# Substitutions in a Four-Helix Minibinder Against a BEACH Domain-Containing Protein

The target is a BEACH domain-containing protein, and the sequence used here may be one domain of it. The binder is a 93-residue minibinder.

Target sequence: MQTLTDNRLDFHQKLEFVWDETFLTGKTYFQPPSNIKLEYPCMVYEPSGIENRNADNEPYRRNFRYSVKVISKSPLHPVIDRLLNFKYCTYDRHYVADGLNHDVFTIYN

Starting design: NDPLLGFDPAEMSRSFLEAMAEMLREFLEKVERGEMSEEESQEFAEDYVKFLSEKYPDAAEAARKKLAGRSQPELYSYFQFAYDIVMLEIERQ

Predicted complex (target, then binder):
Amino acid sequence: MQTLTDNRLDFHQKLEFVWDETFLTGKTYFQPPSNIKLEYPCMVYEPSGIENRNADNEPYRRNFRYSVKVISKSPLHPVIDRLLNFKYCTYDRHYVADGLNHDVFTIYN
Amino acid sequence: NDPLLGFDPAEMSRSFLEAMAEMLREFLEKVERGEMSEEESQEFAEDYVKFLSEKYPDAAEAARKKLAGRSQPELYSYFQFAYDIVMLEIERQ
Repeated sequence: MQTLTDNRLDFHQKLEFVWDETFLTGKTYFQPPSNIKLEYPCMVYEPSGIENRNADNEPYRRNFRYSVKVISKSPLHPVIDRLLNFKYCTYDRHYVADGLNHDVFTIYN
Repeated sequence: NDPLLGFDPAEMSRSFLEAMAEMLREFLEKVERGEMSEEESQEFAEDYVKFLSEKYPDAAEAARKKLAGRSQPELYSYFQFAYDIVMLEIERQ
């Protein structure tokens, strides 16, 4: 069964691949400290839970839940579409803060 | 080879990995405490590449390419990832 750290590193690479697939230049940050200056567009993510999953009469895997936020000066429809293609992705909400678009997702890995 | 690092830490000696982890942890903690300037972060990136080059020149070259021109937030993200990979390898050994 995968460790939390192994899962996070795997997930980080999947998010980096989203930028590559969309041909967009963006940054991926894991729980950045509040004092660093984020560069936009970016994805900021953090763990938000762990869920055990069972199939039939067998417990067989653990799924790691992440909150992923896409932050940009303009809509990032290609990034949003690519994130929605993740197998276990929910689009939670959109909001604007400090003139920046925020799109929030819940993604299991 | 890890796509984000460009090298495989399993090829490195334990003592080298432990020294690497120590310097990475120090950098990360200083950035988290707001004790690193952009200039100091660039200097750390140069020191990190030099450190690798002492025993692993291919890894140093890969790191140099990944780190070139990166701002402090990008360096933090890269070194955070590197630290976690190195610590996993140390634990595995």

The binder sits on the target through three stretches. In its N-terminal loop, Asp2 hydrogen-bonds to the target's Gln13, and Leu4 lies against Gln13 and Glu16. At the end of the first helix, Val31 makes a backbone hydrogen bond to Asn35 and touches Ile36, while Glu32 rests on Pro33. The fourth helix and the loop before it do most of the work. From Ser71 to Leu88, binder residues meet the target's strand residues Lys27 to Phe30, then its helical residues Asp6, Arg8, Leu9, His12 and Gln13. Glu74 on this helix pairs with Lys27 of the target but also sits close to the like-charged Glu39.

No binding was measured at any point: the structures and the effects described below are all outputs of a computational model. Each mutant is compared with the template, meaning the best design so far.

## p.Glu74His

Engagement of the target by the p.Glu74His mutant is predicted to intensify, so this mutant becomes the template. Position 74 is near the start of the fourth helix. Glu74 forms a salt bridge with the target's Lys27 but has Glu39, another negative charge, close by. His74 still rests on Lys27 and now hydrogen-bonds to Glu39. The likely reason is that removing the binder's negative charge turns a repulsive neighbor into a partner.

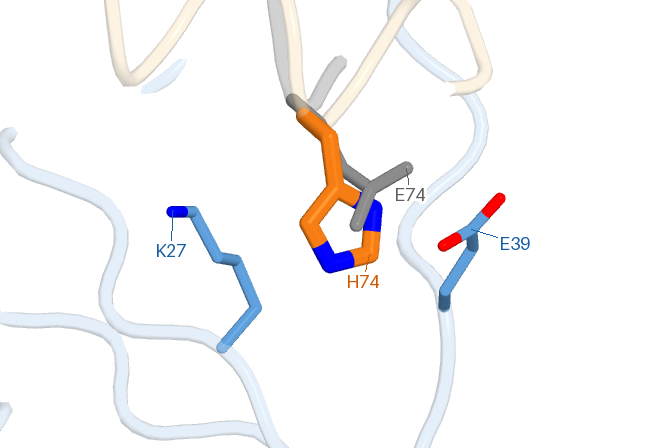
Close-up of p.Glu74His, with the old side chain in gray, the new one in orange, and the target's Lys27 and Glu39 in blue. These views use one predicted model apiece and draw its polar contacts as dashes; the text goes by what most predictions agree on, which may be fewer bonds.

## p.Arg92Phe

The p.Arg92Phe mutant's affinity for the target is predicted to decrease sharply, and the template stands. Arg92 lies near the C-terminal end of the fourth helix, where it forms a salt bridge with the target's Asp6. With phenylalanine there, the model finds no binding pose it trusts, so no new contacts can be read. Phenylalanine has no charge to offer Asp6, which probably contributes to the loss.

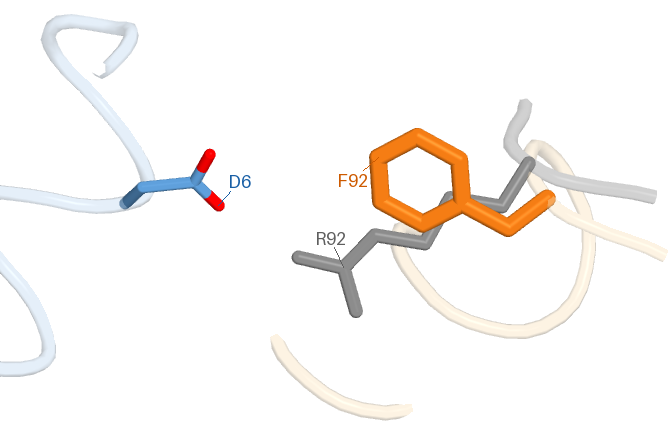
Close-up of p.Arg92Phe, with the target's Asp6 drawn.

## p.Asp84Arg

If p.Asp84Arg is made, predicted binding is likely to be much poorer; the template is kept. Asp84, in the second half of the fourth helix, forms a salt bridge with the target's Arg8 and also touches Leu9. The arginine mutant has no reliable modelled pose. The substitution sets a positive charge against the positive Arg8, so repulsion where there was attraction is a reasonable inference.

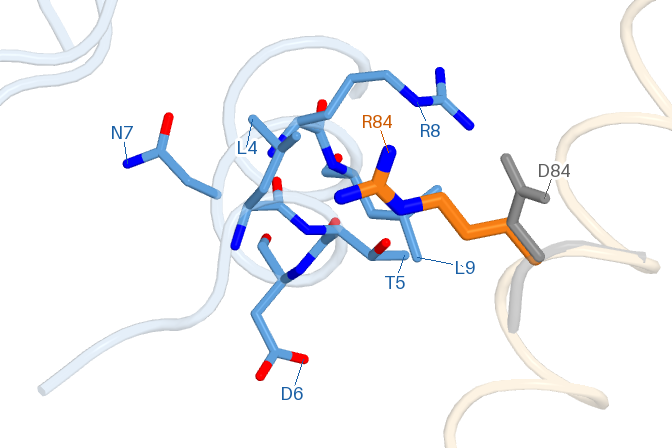
Close-up of p.Asp84Arg, the mutant laid onto the earlier design's pose, with the target's Leu4 to Leu9 drawn.

## p.Gly34Ser

If p.Gly34Ser is introduced, the predicted verdict for binding is essentially no change, and the template is not replaced. Gly34 is in the loop just after the first helix and only grazes the target's Asn35. Ser34 gains a hydrogen bond to Asn35. That extra polar contact apparently adds little, perhaps because Val31 of the binder already hydrogen-bonds to the same target residue.

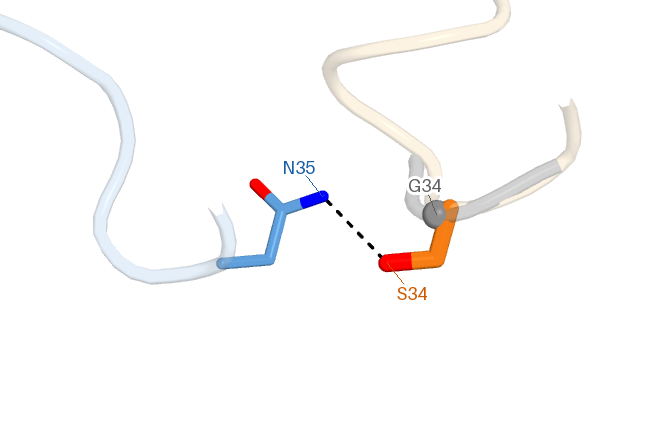
Close-up of p.Gly34Ser, with the target's Asn35 drawn.

## p.Arg33Pro

For the binder carrying p.Arg33Pro, association with the target is computed to be strongly disfavored relative to the template, which carries on. Arg33 is at the end of the first helix and has no steady contact with the target, so a lost side-chain contact does not account for the result. The mutant yields no dependable pose. Proline restricts the backbone, and it may disturb the neighboring Val31 and Glu32, which do touch the target.

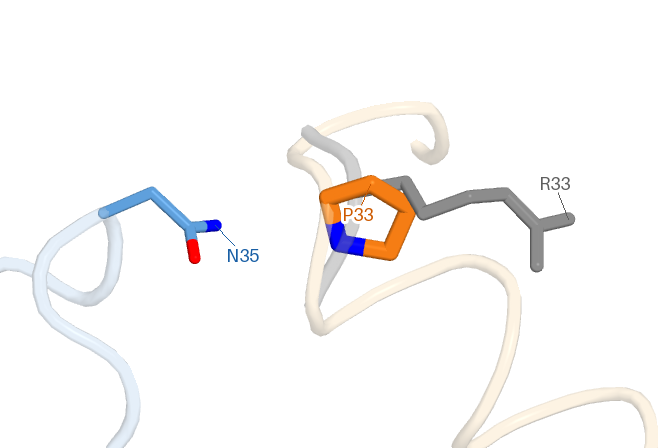
Close-up of p.Arg33Pro, with the target's Asn35 drawn.

## p.Tyr76Met

Against the target, the p.Tyr76Met mutant performs far worse than the template in the prediction, and the template is unchanged. Tyr76, in the first half of the fourth helix, lies against the target's Pro33 and Ile36. Once methionine replaces it, the model no longer places the binder with confidence. Methionine is also hydrophobic but lacks an aromatic ring, which suggests that the ring matters on this surface.

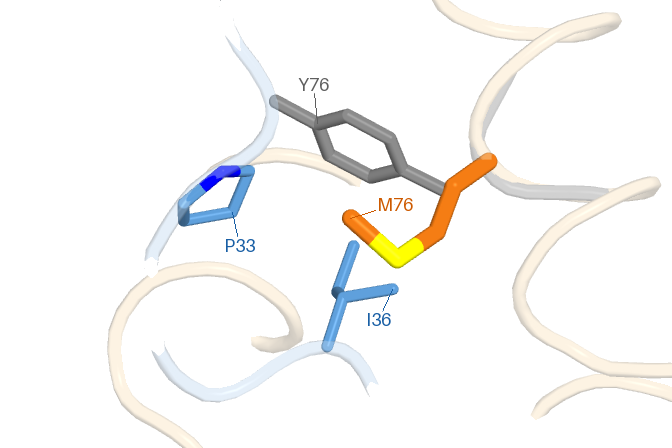
Close-up of p.Tyr76Met, the mutant laid onto the earlier design's pose, with the target's Pro33 and Ile36 drawn.

## p.Gln80Asn

Engagement of the target by the p.Gln80Asn mutant is predicted to wane severely; the template remains. Gln80 sits in the middle of the fourth helix. Its side chain hydrogen-bonds to the backbone of the target's Phe30 and also lies against that residue. Asparagine gives no trustworthy pose. It keeps the amide on a shorter side chain, so reach is the probable problem.

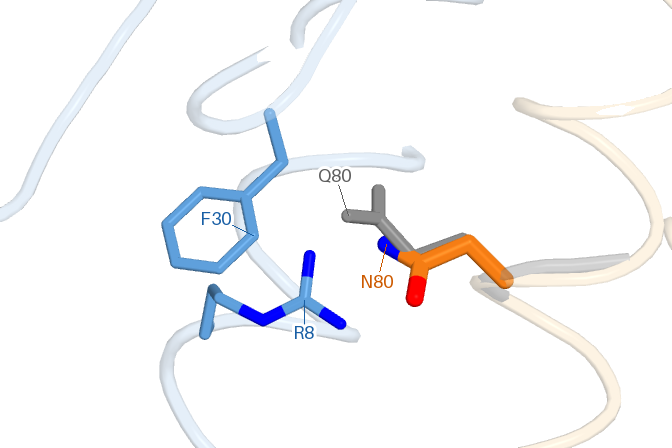
Close-up of p.Gln80Asn, the mutant laid onto the earlier design's pose, with the target's Arg8 and Phe30 drawn.

## p.Val31Tyr

The p.Val31Tyr mutant's affinity for the target is predicted to decrease greatly, so the template holds. Val31, close to the end of the first helix, makes a hydrogen bond to the target's Asn35 through its backbone, while its small side chain touches Ile36. The tyrosine mutant cannot be placed with confidence. The likely difficulty is bulk: tyrosine is much larger than valine.

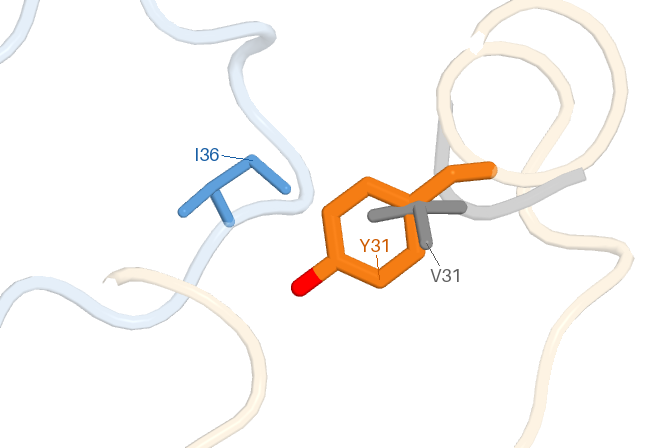
Close-up of p.Val31Tyr, with the target's Ile36 drawn.

## p.Phe81Lys

If p.Phe81Lys is made, binding is predicted to be much poorer, and the template is retained. Phe81, in the middle of the fourth helix, rests against the target's Leu9 and His12. No convincing pose emerges for the lysine mutant. Lysine replaces a hydrophobic aromatic ring with a positively charged chain, a poor match for Leu9 in particular.

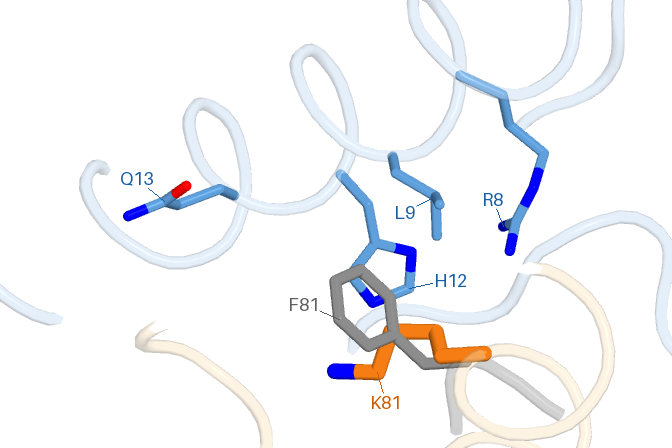
Close-up of p.Phe81Lys, with the target's Arg8, Leu9, His12 and Gln13 drawn.

## p.Gln80Glu

If p.Gln80Glu is introduced, the predicted verdict for binding is marked impairment, and the template does not change. This is the same mid-helix position whose side chain hydrogen-bonds to the backbone of the target's Phe30. The glutamate mutant also lacks a pose the model can support. Glutamate is about as long as glutamine, so the suspect here is the exchange of a neutral amide for a negative charge.

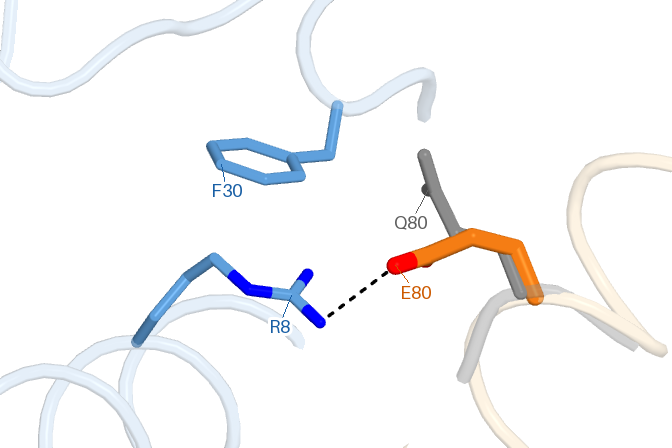
Close-up of p.Gln80Glu, with the target's Arg8 and Phe30 drawn.

## p.Ile85Tyr

For the binder carrying p.Ile85Tyr, association with the target is predicted to be favored over the template, and the mutant takes its place. Position 85 is in the second half of the fourth helix, where both Ile85 and Tyr85 lie against the target's Leu9. Elsewhere, the binder's Leu4 loses its contact with Glu16, and His74 loses its contact with Lys27. The contact list therefore does not explain the gain; a larger, aromatic surface over Leu9 is one possibility.

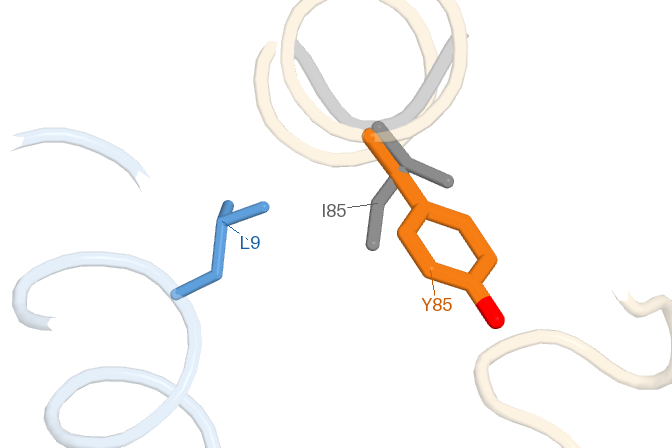
Close-up of p.Ile85Tyr, with the target's Leu9 drawn.

## p.Ser77Asn

Against the target, the p.Ser77Asn mutant is predicted to perform far worse than the template, which is kept. Ser77, in the first half of the fourth helix, hydrogen-bonds through its side chain to the backbone of the target's Thr28 and touches Tyr29. Asn77 keeps the hydrogen bond but loses Tyr29. The binder's Leu4 regains Glu16, while its Arg70 comes near the like-charged Lys27. These shifts look small beside so large a drop; asparagine's greater size may be part of the cause.

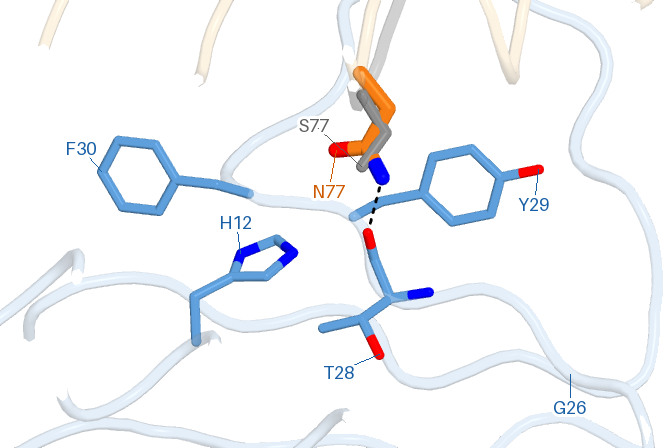
Close-up of p.Ser77Asn, with the target's His12, Gly26, Thr28, Tyr29 and Phe30 drawn.

## p.Gln80Trp

Engagement of the target by the p.Gln80Trp mutant is expected to wane drastically, leaving the template in place. Gln80 still holds its side-chain hydrogen bond to the Phe30 backbone in the template. With tryptophan, the model reaches no credible pose. Tryptophan is far bulkier and has no amide group, so it probably cannot take over glutamine's role.

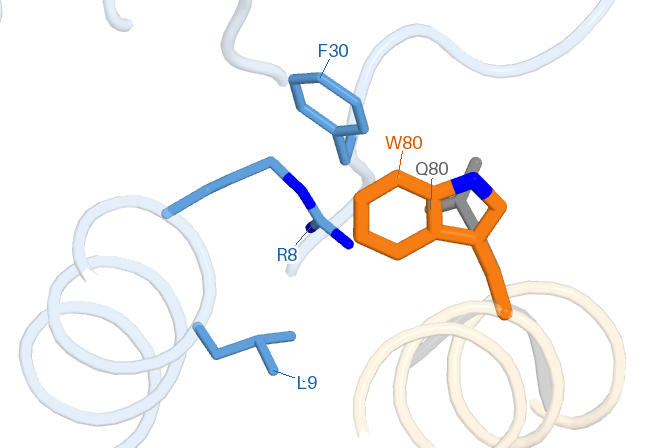
Close-up of p.Gln80Trp, the mutant laid onto the earlier design's pose, with the target's Arg8, Leu9 and Phe30 drawn.

## p.Pro73Ala

The p.Pro73Ala mutant's affinity for the target is predicted to increase, and it becomes the template. Pro73 is at the start of the fourth helix, against the target's Tyr29 and Ile36. Ala73 keeps Tyr29 but gives up Ile36, while the binder's Leu4 regains its contact with Glu16. This exchange does not clearly account for the improvement. Alanine does suit helices better than proline in general, which may help.

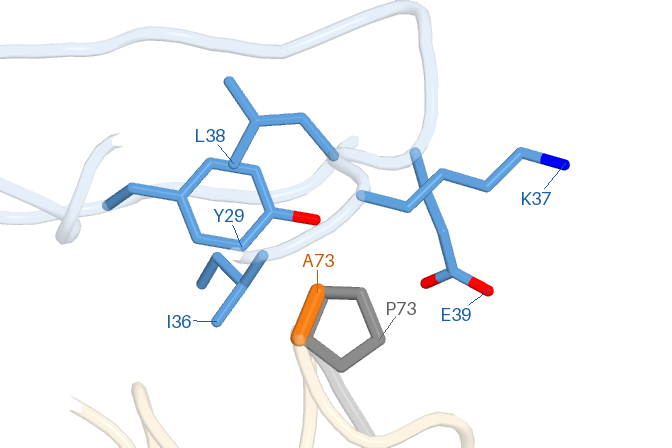
Close-up of p.Pro73Ala, with the target's Tyr29 and Ile36 to Glu39 drawn.

## p.Gln80Met

If p.Gln80Met is made, predicted binding is likely to be much poorer, so the template persists. Gln80's hydrogen bond to the Phe30 backbone disappears, and Met80 merely brushes the target's Arg8 and Phe30. Methionine is similar in length but has no amide, which points to the lost polar contact as a likely cause.

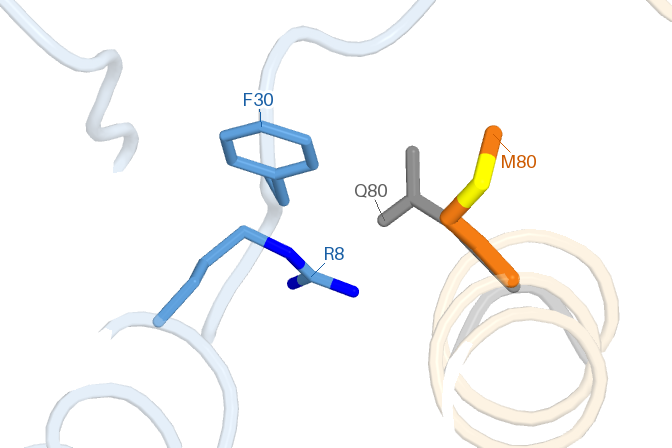
Close-up of p.Gln80Met, with the target's Arg8 and Phe30 drawn.

## p.Val31Phe

If p.Val31Phe is introduced, the predicted verdict for binding is impairment, and the template stays. In the template, Val31 contributes only its backbone hydrogen bond to Asn35. Phe31 keeps that bond and adds contacts with the target's Pro33 and Ile36; the binder's Ala73 also gains Ile36. More contacts accompany a worse result, so the list does not explain it. As with tyrosine, the bulk of the ring may be poorly accommodated.

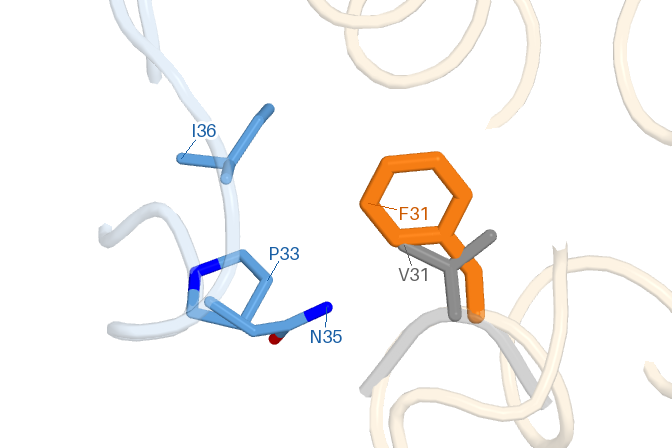
Close-up of p.Val31Phe, with the target's Pro33, Asn35 and Ile36 drawn.

## p.Leu4Lys

For the binder carrying p.Leu4Lys, association with the target is predicted to be about on par with the template, which is not replaced. Leu4, in the N-terminal loop, lies against the target's Gln13 and Glu16. Lys4 only skims His12 and Glu16. Losing the firmer contact costs little, so Leu4 is probably not a major anchor.

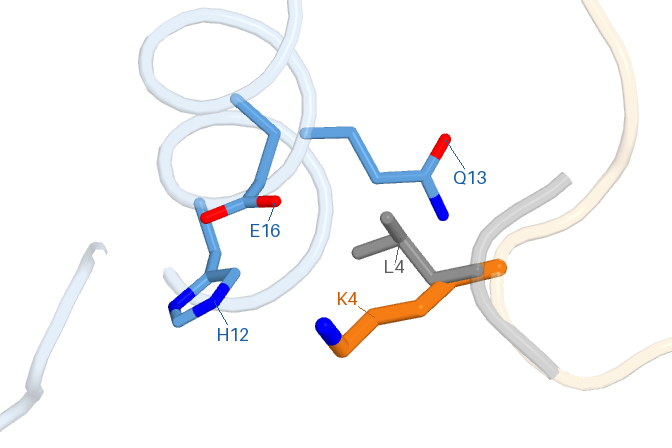
Close-up of p.Leu4Lys, with the target's His12, Gln13 and Glu16 drawn.

## p.Ala73Ser

Against the target, the p.Ala73Ser mutant is predicted to perform about as well as the template, and the template remains. Ala73 touches Tyr29 at the start of the fourth helix. Ser73 keeps that contact and adds hydrogen bonds to Tyr29 and Glu39, but the binder's Ser77 loses its own contact with Tyr29. The gain and the loss may roughly offset each other.

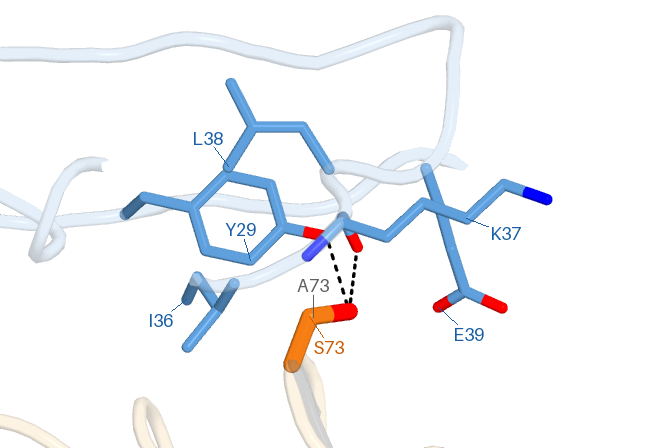
Close-up of p.Ala73Ser, with the target's Tyr29 and Ile36 to Glu39 drawn.

## The final design

The best design carries p.Glu74His, p.Ile85Tyr and p.Pro73Ala, and is predicted to bind far better than the starting design, with a confidently modelled interface.

Final design: NDPLLGFDPAEMSRSFLEAMAEMLREFLEKVERGEMSEEESQEFAEDYVKFLSEKYPDAAEAARKKLAGRSQAHLYSYFQFAYDYVMLEIERQ

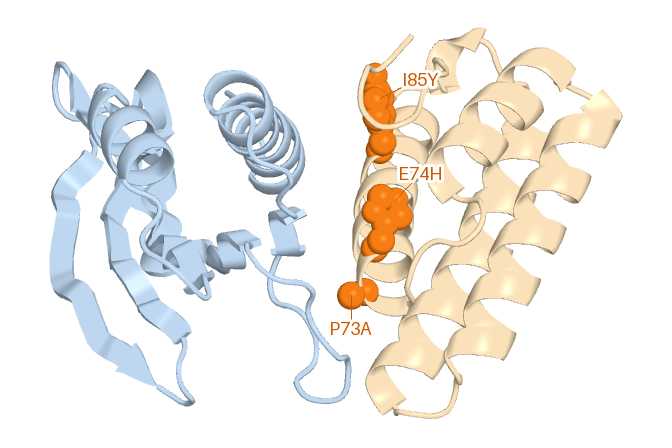
The whole final complex, with the target in pale blue, the binder in pale orange, and the side chains that differ from the start as orange spheres.

## What this target wants from a binder

The predictions favor a fourth helix that matches the target closely along its length. At its center, position 80 calls for glutamine: asparagine, glutamate, tryptophan and methionine all fare far worse, which fits a need for both the length and the neutral amide that reach the Phe30 backbone. Around it, aromatic side chains suit the hydrophobic patches, with Tyr76 on Pro33 and Ile36, Phe81 on Leu9 and His12, and Tyr85 preferred to isoleucine over Leu9. Position 77 favors the small, polar serine over asparagine.

Charge should complement the target: Asp84 faces Arg8, and Arg92 faces Asp6. Near Glu39, histidine at position 74 is favored over glutamate, although its contacts shift as the design changes.

At the end of the first helix, the predictions favor valine over the larger aromatics at position 31 and advise against proline at position 33. Positions 4, 34 and 73 look more forgiving, since lysine, serine and serine respectively change little there, and alanine is preferred to proline at 73. Extra contacts alone are a weak guide: Phe31 adds them and is still predicted to bind worse.